Biochemist: How does a small helical binder grip a site where exposed backbone and aromatic rings lie among charged side chains? That is the problem posed by archaeal Gar1, a protein of the H/ACA RNA-protein complex.

The target sequence is: MRRLGTVLHISKRGSIILRTEKTPPVGSRSIVLDKKAKEVGVIIDVFGPVKEPYVAVRPKSDIDTSKLIGQMLYLKKN

The starting 94-residue minibinder is: SNKEFIELFEKIAREVIAKYVDDPELQELIFLLVLKELLKAAKESGKFILKNERSIFNYIETLVGDILENPEKESLEGFSKDDFDSFDFSKHIQ

The two are predicted to dock like this:
Amino acid sequence: MRRLGTVLHISKRGSIILRTEKTPPVGSRSIVLDKKAKEVGVIIDVFGPVKEPYVAVRPKSDIDTSKLIGQMLYLKKN
Amino acid sequence: SNKEFIELFEKIAREVIAKYVDDPELQELIFLLVLKELLKAAKESGKFILKNERSIFNYIETLVGDILENPEKESLEGFSKDDFDSFDFSKHIQ
């Protein structure tokens, strides 16, 4: 897994918002992990400046997203 | 087209801001700050990922959240609406 970015906040609709240095792929195969390699969710949108884009992650139903603010998240390798 | 993009962005920005802020003077201030940030990012970054209305909505909502969390760091100094209106965003949007 590689570093994706630190969680900035949770959107009103419940998505995890972070910034990243490199545009990640979007879709159900773009699985996001915490530091213990637990699945957090999938990338559903990438938007904003190409240099340091925002990433929206749809969390799994068992994830307490409020505890993720300020935490580093990771992109699962193929 | 660029005109259609600007109109859509501004429409969505006003809709998003109205959900968080009731004061018309503050709404207008935040609106202009959002436009300033888009123009700044286009000039500094070169390219944007704003594919559709959902991406535009998500970007604006994020900017508004950032502005509201740190209002003391926001300023319209150096920003001109005329510069925004004349800028060609179409070459910067992906």

Structural biologist: All structures and binding changes here are computed by a prediction model, not measured in the lab. At the start, the binder's loop residues K47 and I49 make backbone hydrogen bonds to target V50 and G48, and its S45, in helix 2, bonds to the backbone of target V50 and K51. In binder helix 3, N58 hydrogen-bonds to target D45, while Y59 lies against target F47, G48 and Y54. This design is the current lead until a variant outranks it.

Biochemist: What happens with F48Q/F57Y?

Structural biologist: The pair is computed to be unfavorable. Binder F48, in the loop, rests on target G48 and P49, and binder F57, in helix 3, on target R13. The variant cannot be placed reliably, so its contacts offer no explanation.

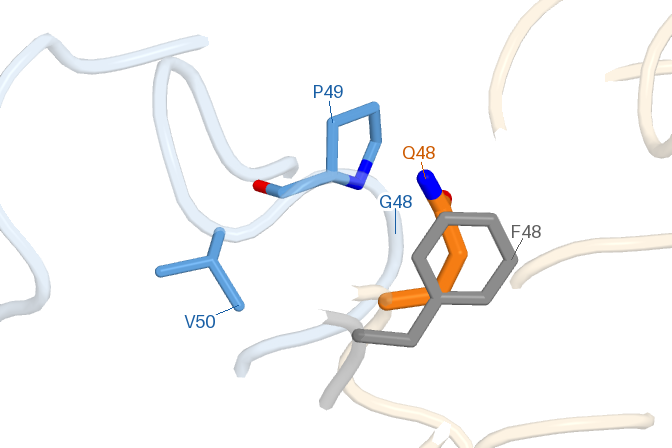
F48Q near target G48, P49 and V50, with the old side chain gray, the new one orange and target residues blue. Throughout, dashed lines are the polar contacts of just the one model drawn; the discussion ignores those that don't recur across predictions.

Biochemist: And S55T/F57K, both in helix 3?

Structural biologist: Predicted binding is about the same, so neither is kept. Threonine leans on target F47, which serine only grazes, but lysine puts a positive charge beside target R13. Binder E44 and D66 also lose hydrogen bonds to target K51 and Y54. Gains and losses may cancel.

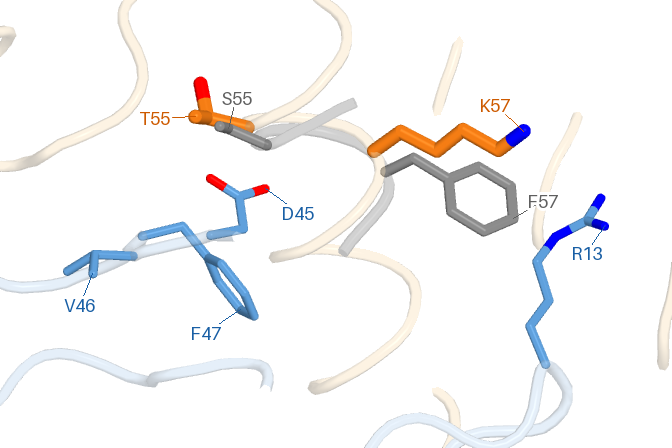
S55T/F57K with target R13, D45, V46 and F47.

Biochemist: How does N58I/T62F fare?

Structural biologist: It is less likely to bind, by the model. Isoleucine cannot reproduce asparagine's hydrogen bond to target D45, and phenylalanine adds bulk where threonine meets target Y54. Either could matter, but there is no trustworthy arrangement to inspect.

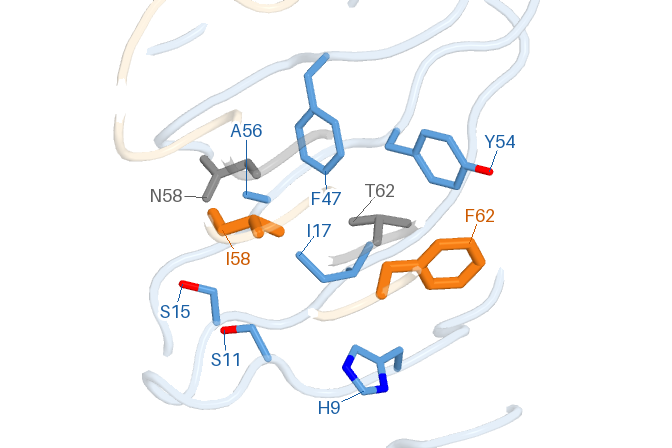
N58I/T62F amid target H9, I17, F47 and Y54.

Biochemist: What about E44Y/Y59M?

Structural biologist: This trial is computed to be unfavorable, and the binder's placement becomes uncertain. Binder E44 holds target K51 through a backbone hydrogen bond, which tyrosine could in principle keep. I suspect the loss of binder Y59's ring against target F47 and Y54, though neither change is isolated.

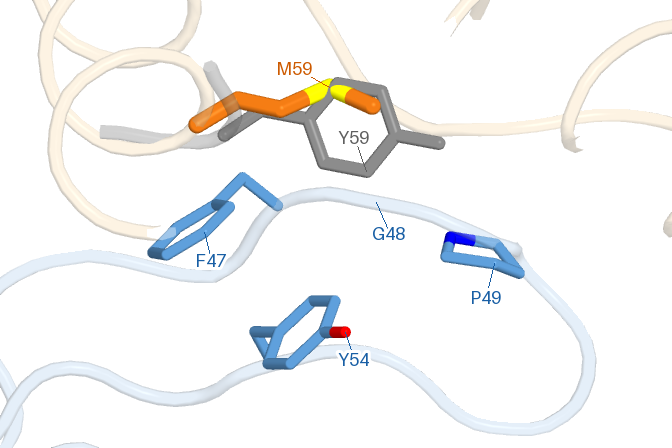
Y59M beside target F47, G48, P49 and Y54.

Biochemist: What does F48V do alone?

Structural biologist: It is computed to be strongly favorable and gives us a new current lead. Valine still touches target G48 but leaves P49, which binder A41 now meets, while binder F57 loses target R13. A compact, beta-branched side chain may suit the extended loop and let helix 2 settle against the proline.

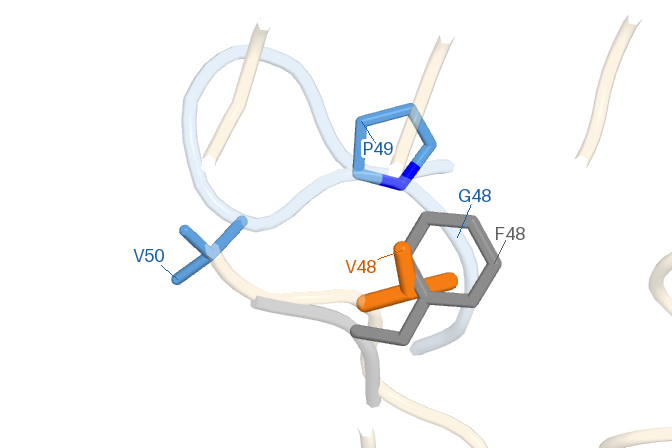
F48V with target G48, P49 and V50.

Biochemist: With V48 in place, what comes of E61F/D66S?

Structural biologist: By the model, binding becomes less likely. Phenylalanine reaches target H9 and S11, where glutamate only brushes S11 and K12. However, serine gives up aspartate's hydrogen bond to target Y54, and binder N58 loses its bond to target D45. The added packing apparently fails to repay those polar losses.

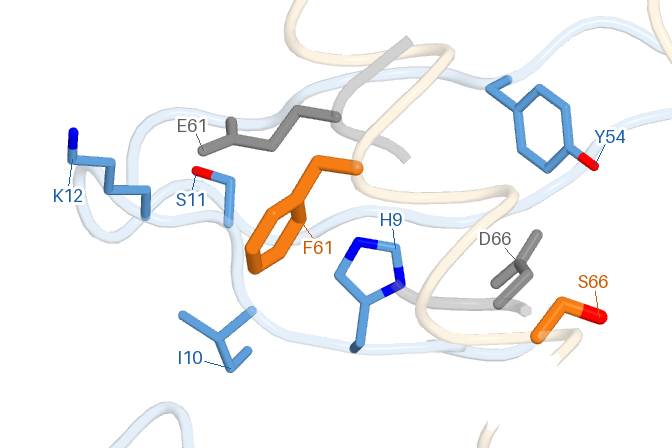
E61F/D66S near target H9, S11, K12 and Y54.

Biochemist: And Y20R/K47E?

Structural biologist: The pair is computed to be neutral and is set aside. In helix 1, arginine keeps tyrosine's contact with target K12 but brings like charges together, and binder F57 regains target R13. Glutamate preserves the packing and backbone bond with target V50, plausibly because neither needs lysine's charge.

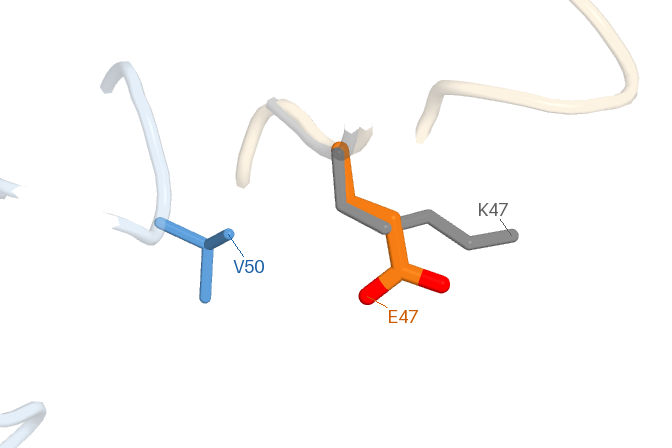
K47E next to target V50.

Biochemist: What is the result for S55Y/T62I?

Structural biologist: It is far less likely to bind, by the model. In the current lead, binder S55 hydrogen-bonds to target D45, and tyrosine trades that for contact with target V46 and F47. Isoleucine extends threonine's contact with target Y54 to I17 and F47, but binder D66 loses its bond to that tyrosine. The lost hydrogen bonds may outweigh both this packing and a new salt bridge from binder R54 to target D45.

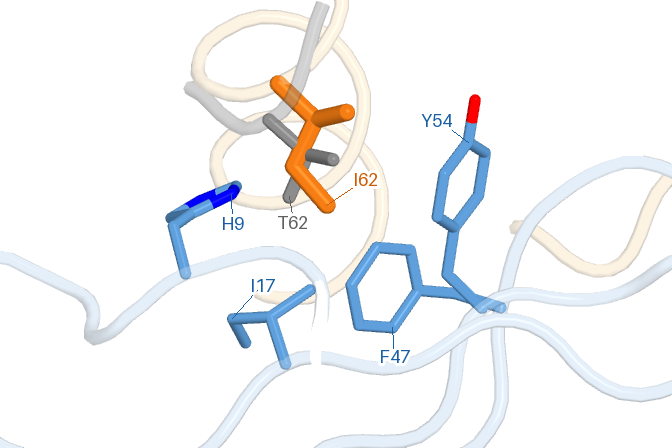
T62I among target H9, I17, F47 and Y54.

Biochemist: How about S45Y/N58L?

Structural biologist: That combination is computed to be strongly unfavorable. Tyrosine stays against target P49 and K51, and leucine against target F47. Gone, however, are serine's hydrogen bonds to the target backbone and asparagine's to target D45, along with the contact of binder A41 with target P49. Covering these polar groups is probably a poor substitute for bonding to them.

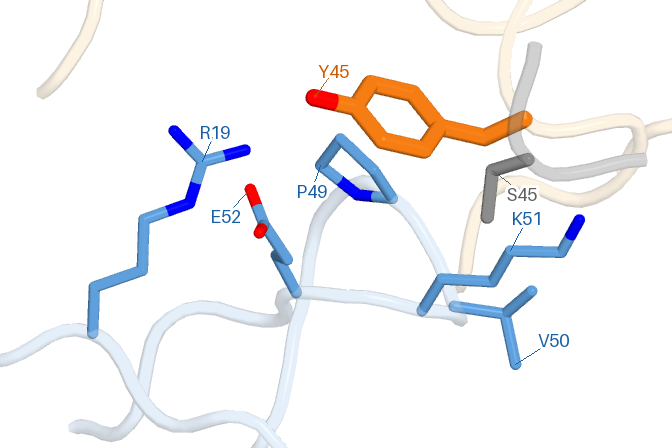
S45Y beside target P49, V50, K51 and E52.

Biochemist: Where does R54Y/T62L land?

Structural biologist: By the model, it is less likely to bind. The new tyrosine rests on target D45, which arginine hardly reaches, and leucine adds target F47 to threonine's contact with target Y54. Binder E61 gains a salt bridge to target R13, but binder A41, S45 and Y59 each lose some packing, which may be the greater cost.

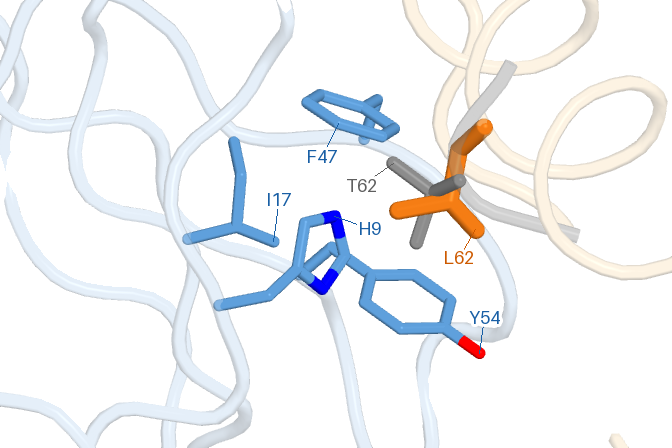
T62L with target H9, I17, F47 and Y54.

Biochemist: What follows from V48F/N58D?

Structural biologist: Binding is far less likely, by the model. Phenylalanine reclaims target P49 as binder A41 and S45 lose it, and S45 also loses its bond to target V50. Aspartate replaces a hydrogen bond to target D45 with a nearby like charge. Both changes plausibly contribute.

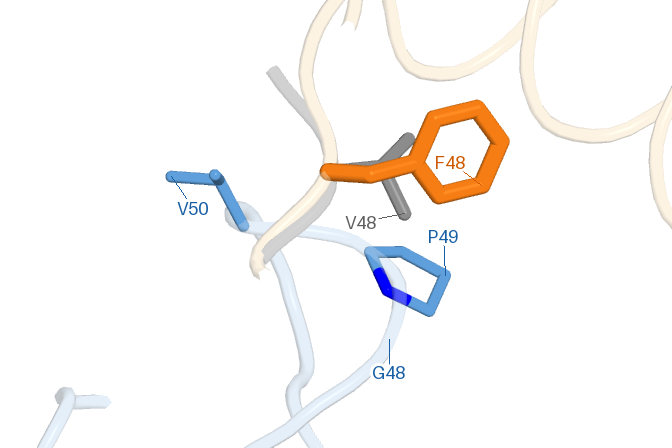
V48F near target G48, P49 and V50.

Biochemist: And F57Y by itself?

Structural biologist: Predicted binding is essentially unchanged, so the current lead stands. Its phenylalanine has no persistent target contact, and tyrosine only skims target R13, to which binder N58 gains a hydrogen bond. This points toward F48Q as the liability in the first trial, although the background differs.

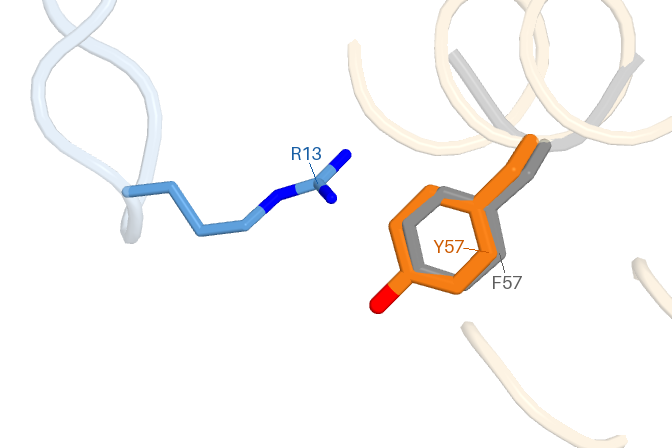
F57Y beside target R13.

Biochemist: What does N58V/L63A give?

Structural biologist: It is computed to be strongly unfavorable, with no dependable bound arrangement. Valine cannot donate asparagine's hydrogen bond to target D45. Binder L63 scarcely meets target Y54, but shortening it might weaken the binder's own core. These possibilities cannot be separated here.

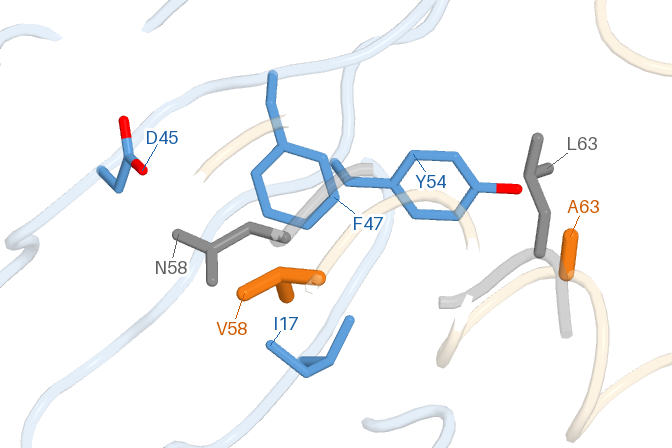
N58V/L63A with target I17, D45, F47 and Y54.

Biochemist: How does K19E/E61D compare?

Structural biologist: This variant is more likely to bind, by the model, and both changes join V48 in the current lead. In helix 1, lysine has no lasting partner on the target, whereas glutamate forms a salt bridge with target R13 and a backbone hydrogen bond with target K12. Binder F57 also returns to target R13. Binder position 61 still only grazes target S11 and K12, so charge matching at 19 is the likelier explanation, though it is not isolated.

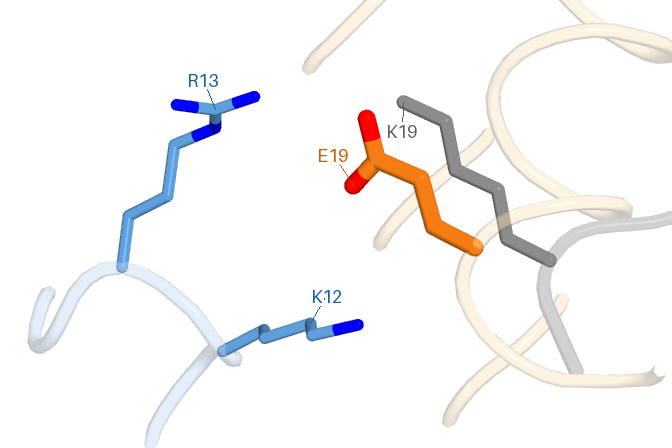
K19E near target K12 and R13.

Biochemist: What about A41L/S55N?

Structural biologist: Together they are computed to be unfavorable. Leucine adds target G48 to alanine's contact with P49. Asparagine keeps serine's bond to target D45, adds one to the V46 backbone and touches F47. Yet binder E44 and S45 lose their bonds to target K51 and V50, respectively, suggesting that extra bulk nudges helix 2 out of place.

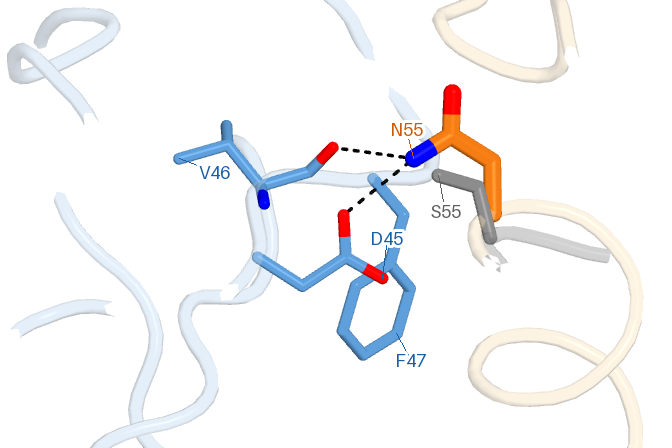
S55N with target D45, V46 and F47.

Biochemist: And D61E/G65V?

Structural biologist: The pair is computed to be favorable, and both changes enter the current lead. The restored glutamate lies against target S11 and hydrogen-bonds to the K12 backbone, residues that aspartate only brushes. Valine meets target H9 where glycine has no steady contact, and binder T62 joins it there. Helix 3 may thus be better seated, but neither change alone can take the credit.

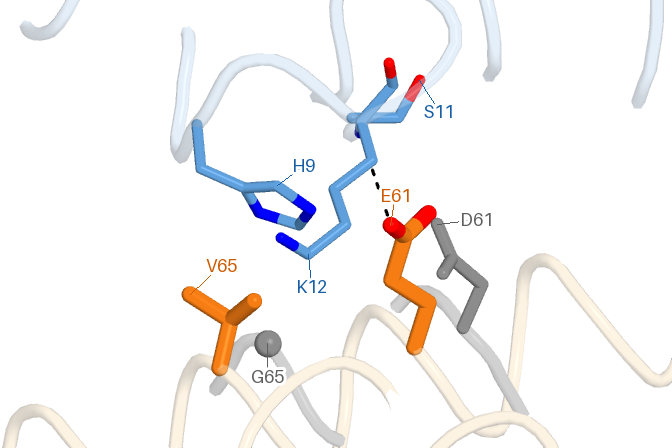
D61E/G65V beside target H9, S11 and K12.

Biochemist: What is the effect of R54D/F57R?

Structural biologist: It is computed to be roughly neutral and is not retained. Aspartate removes a positive charge near target R58 and forms a salt bridge with target R13. The new arginine, though, replaces phenylalanine's packing on that same R13 with a like charge, so the effects may offset.

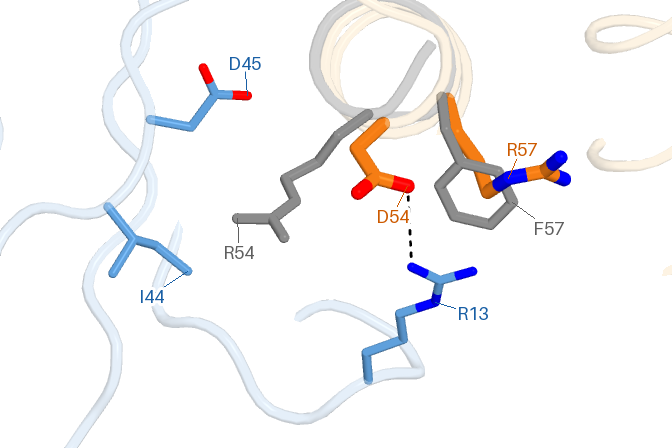
R54D/F57R near target R13, I44 and D45.

Biochemist: How does K47E do alone?

Structural biologist: By the model, it is about as likely to bind, and lysine stays. Both residues make the same backbone bond and side-on contact with target V50, so charge seems to matter little here.

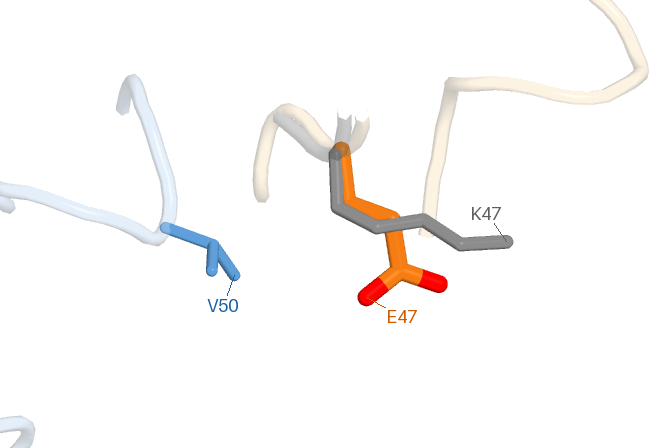
K47E with target V50.

Biochemist: And I49W, in the same loop?

Structural biologist: Predicted binding stays level, so isoleucine remains. Tryptophan keeps the backbone bond to target G48 and the contacts with V46, F47 and V50, while reaching target T23 and P53. Binder E61 also gains a hydrogen bond to target S11. The contacts do not explain why these additions bring no benefit.

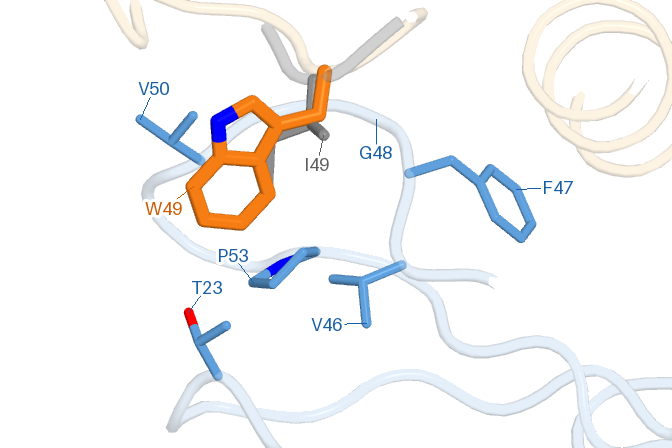
I49W among target T23, V46, F47, G48, V50 and P53.

Biochemist: Which design ranks highest overall?

Structural biologist: The one carrying K19E/F48V/G65V, with position 61 back at glutamate. It is far more likely to bind than the start, by the model, and its interface is confidently predicted.

Its sequence is: SNKEFIELFEKIAREVIAEYVDDPELQELIFLLVLKELLKAAKESGKVILKNERSIFNYIETLVVDILENPEKESLEGFSKDDFDSFDFSKHIQ

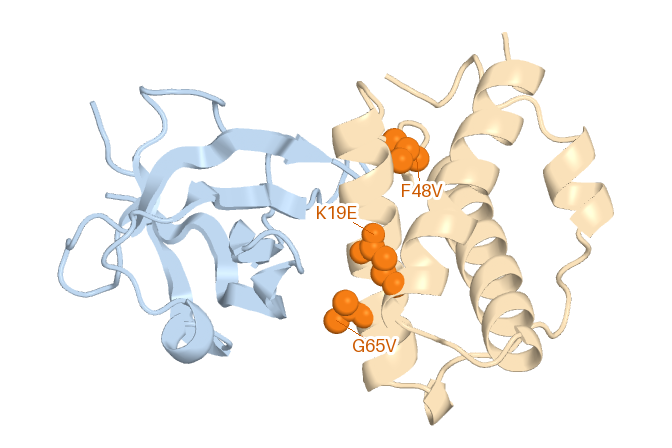
The final complex, with the target pale blue, the binder pale orange and side chains that differ from the start as orange spheres.

Biochemist: So what does this target want from a binder?

Structural biologist: The predictions favor close backbone pairing with target G48 and V50, supplied by binder positions 49 and 47. Those positions tolerate tryptophan and glutamate, respectively, whereas 48 does much better with compact valine than with phenylalanine. Nearby, they favor small A41 and hydrogen-bonding S45 against target P49 to K51.

Along binder helix 3, the preferred pattern has S55 and N58 donating hydrogen bonds to target D45, aromatic Y59 over target F47 and Y54, and E61, T62 and V65 along target H9 to K12. Binder E19 may complement the basic loop at target K12 and R13, although its salt bridge is not among the final design's contacts.

The predictions argue against hydrophobic or acidic replacements for binder N58, and against bulkier residues at 41, 45 and 62. Those warnings come from paired changes and so remain tentative, but extra packing repeatedly fails to help predicted binding when existing hydrogen bonds are lost.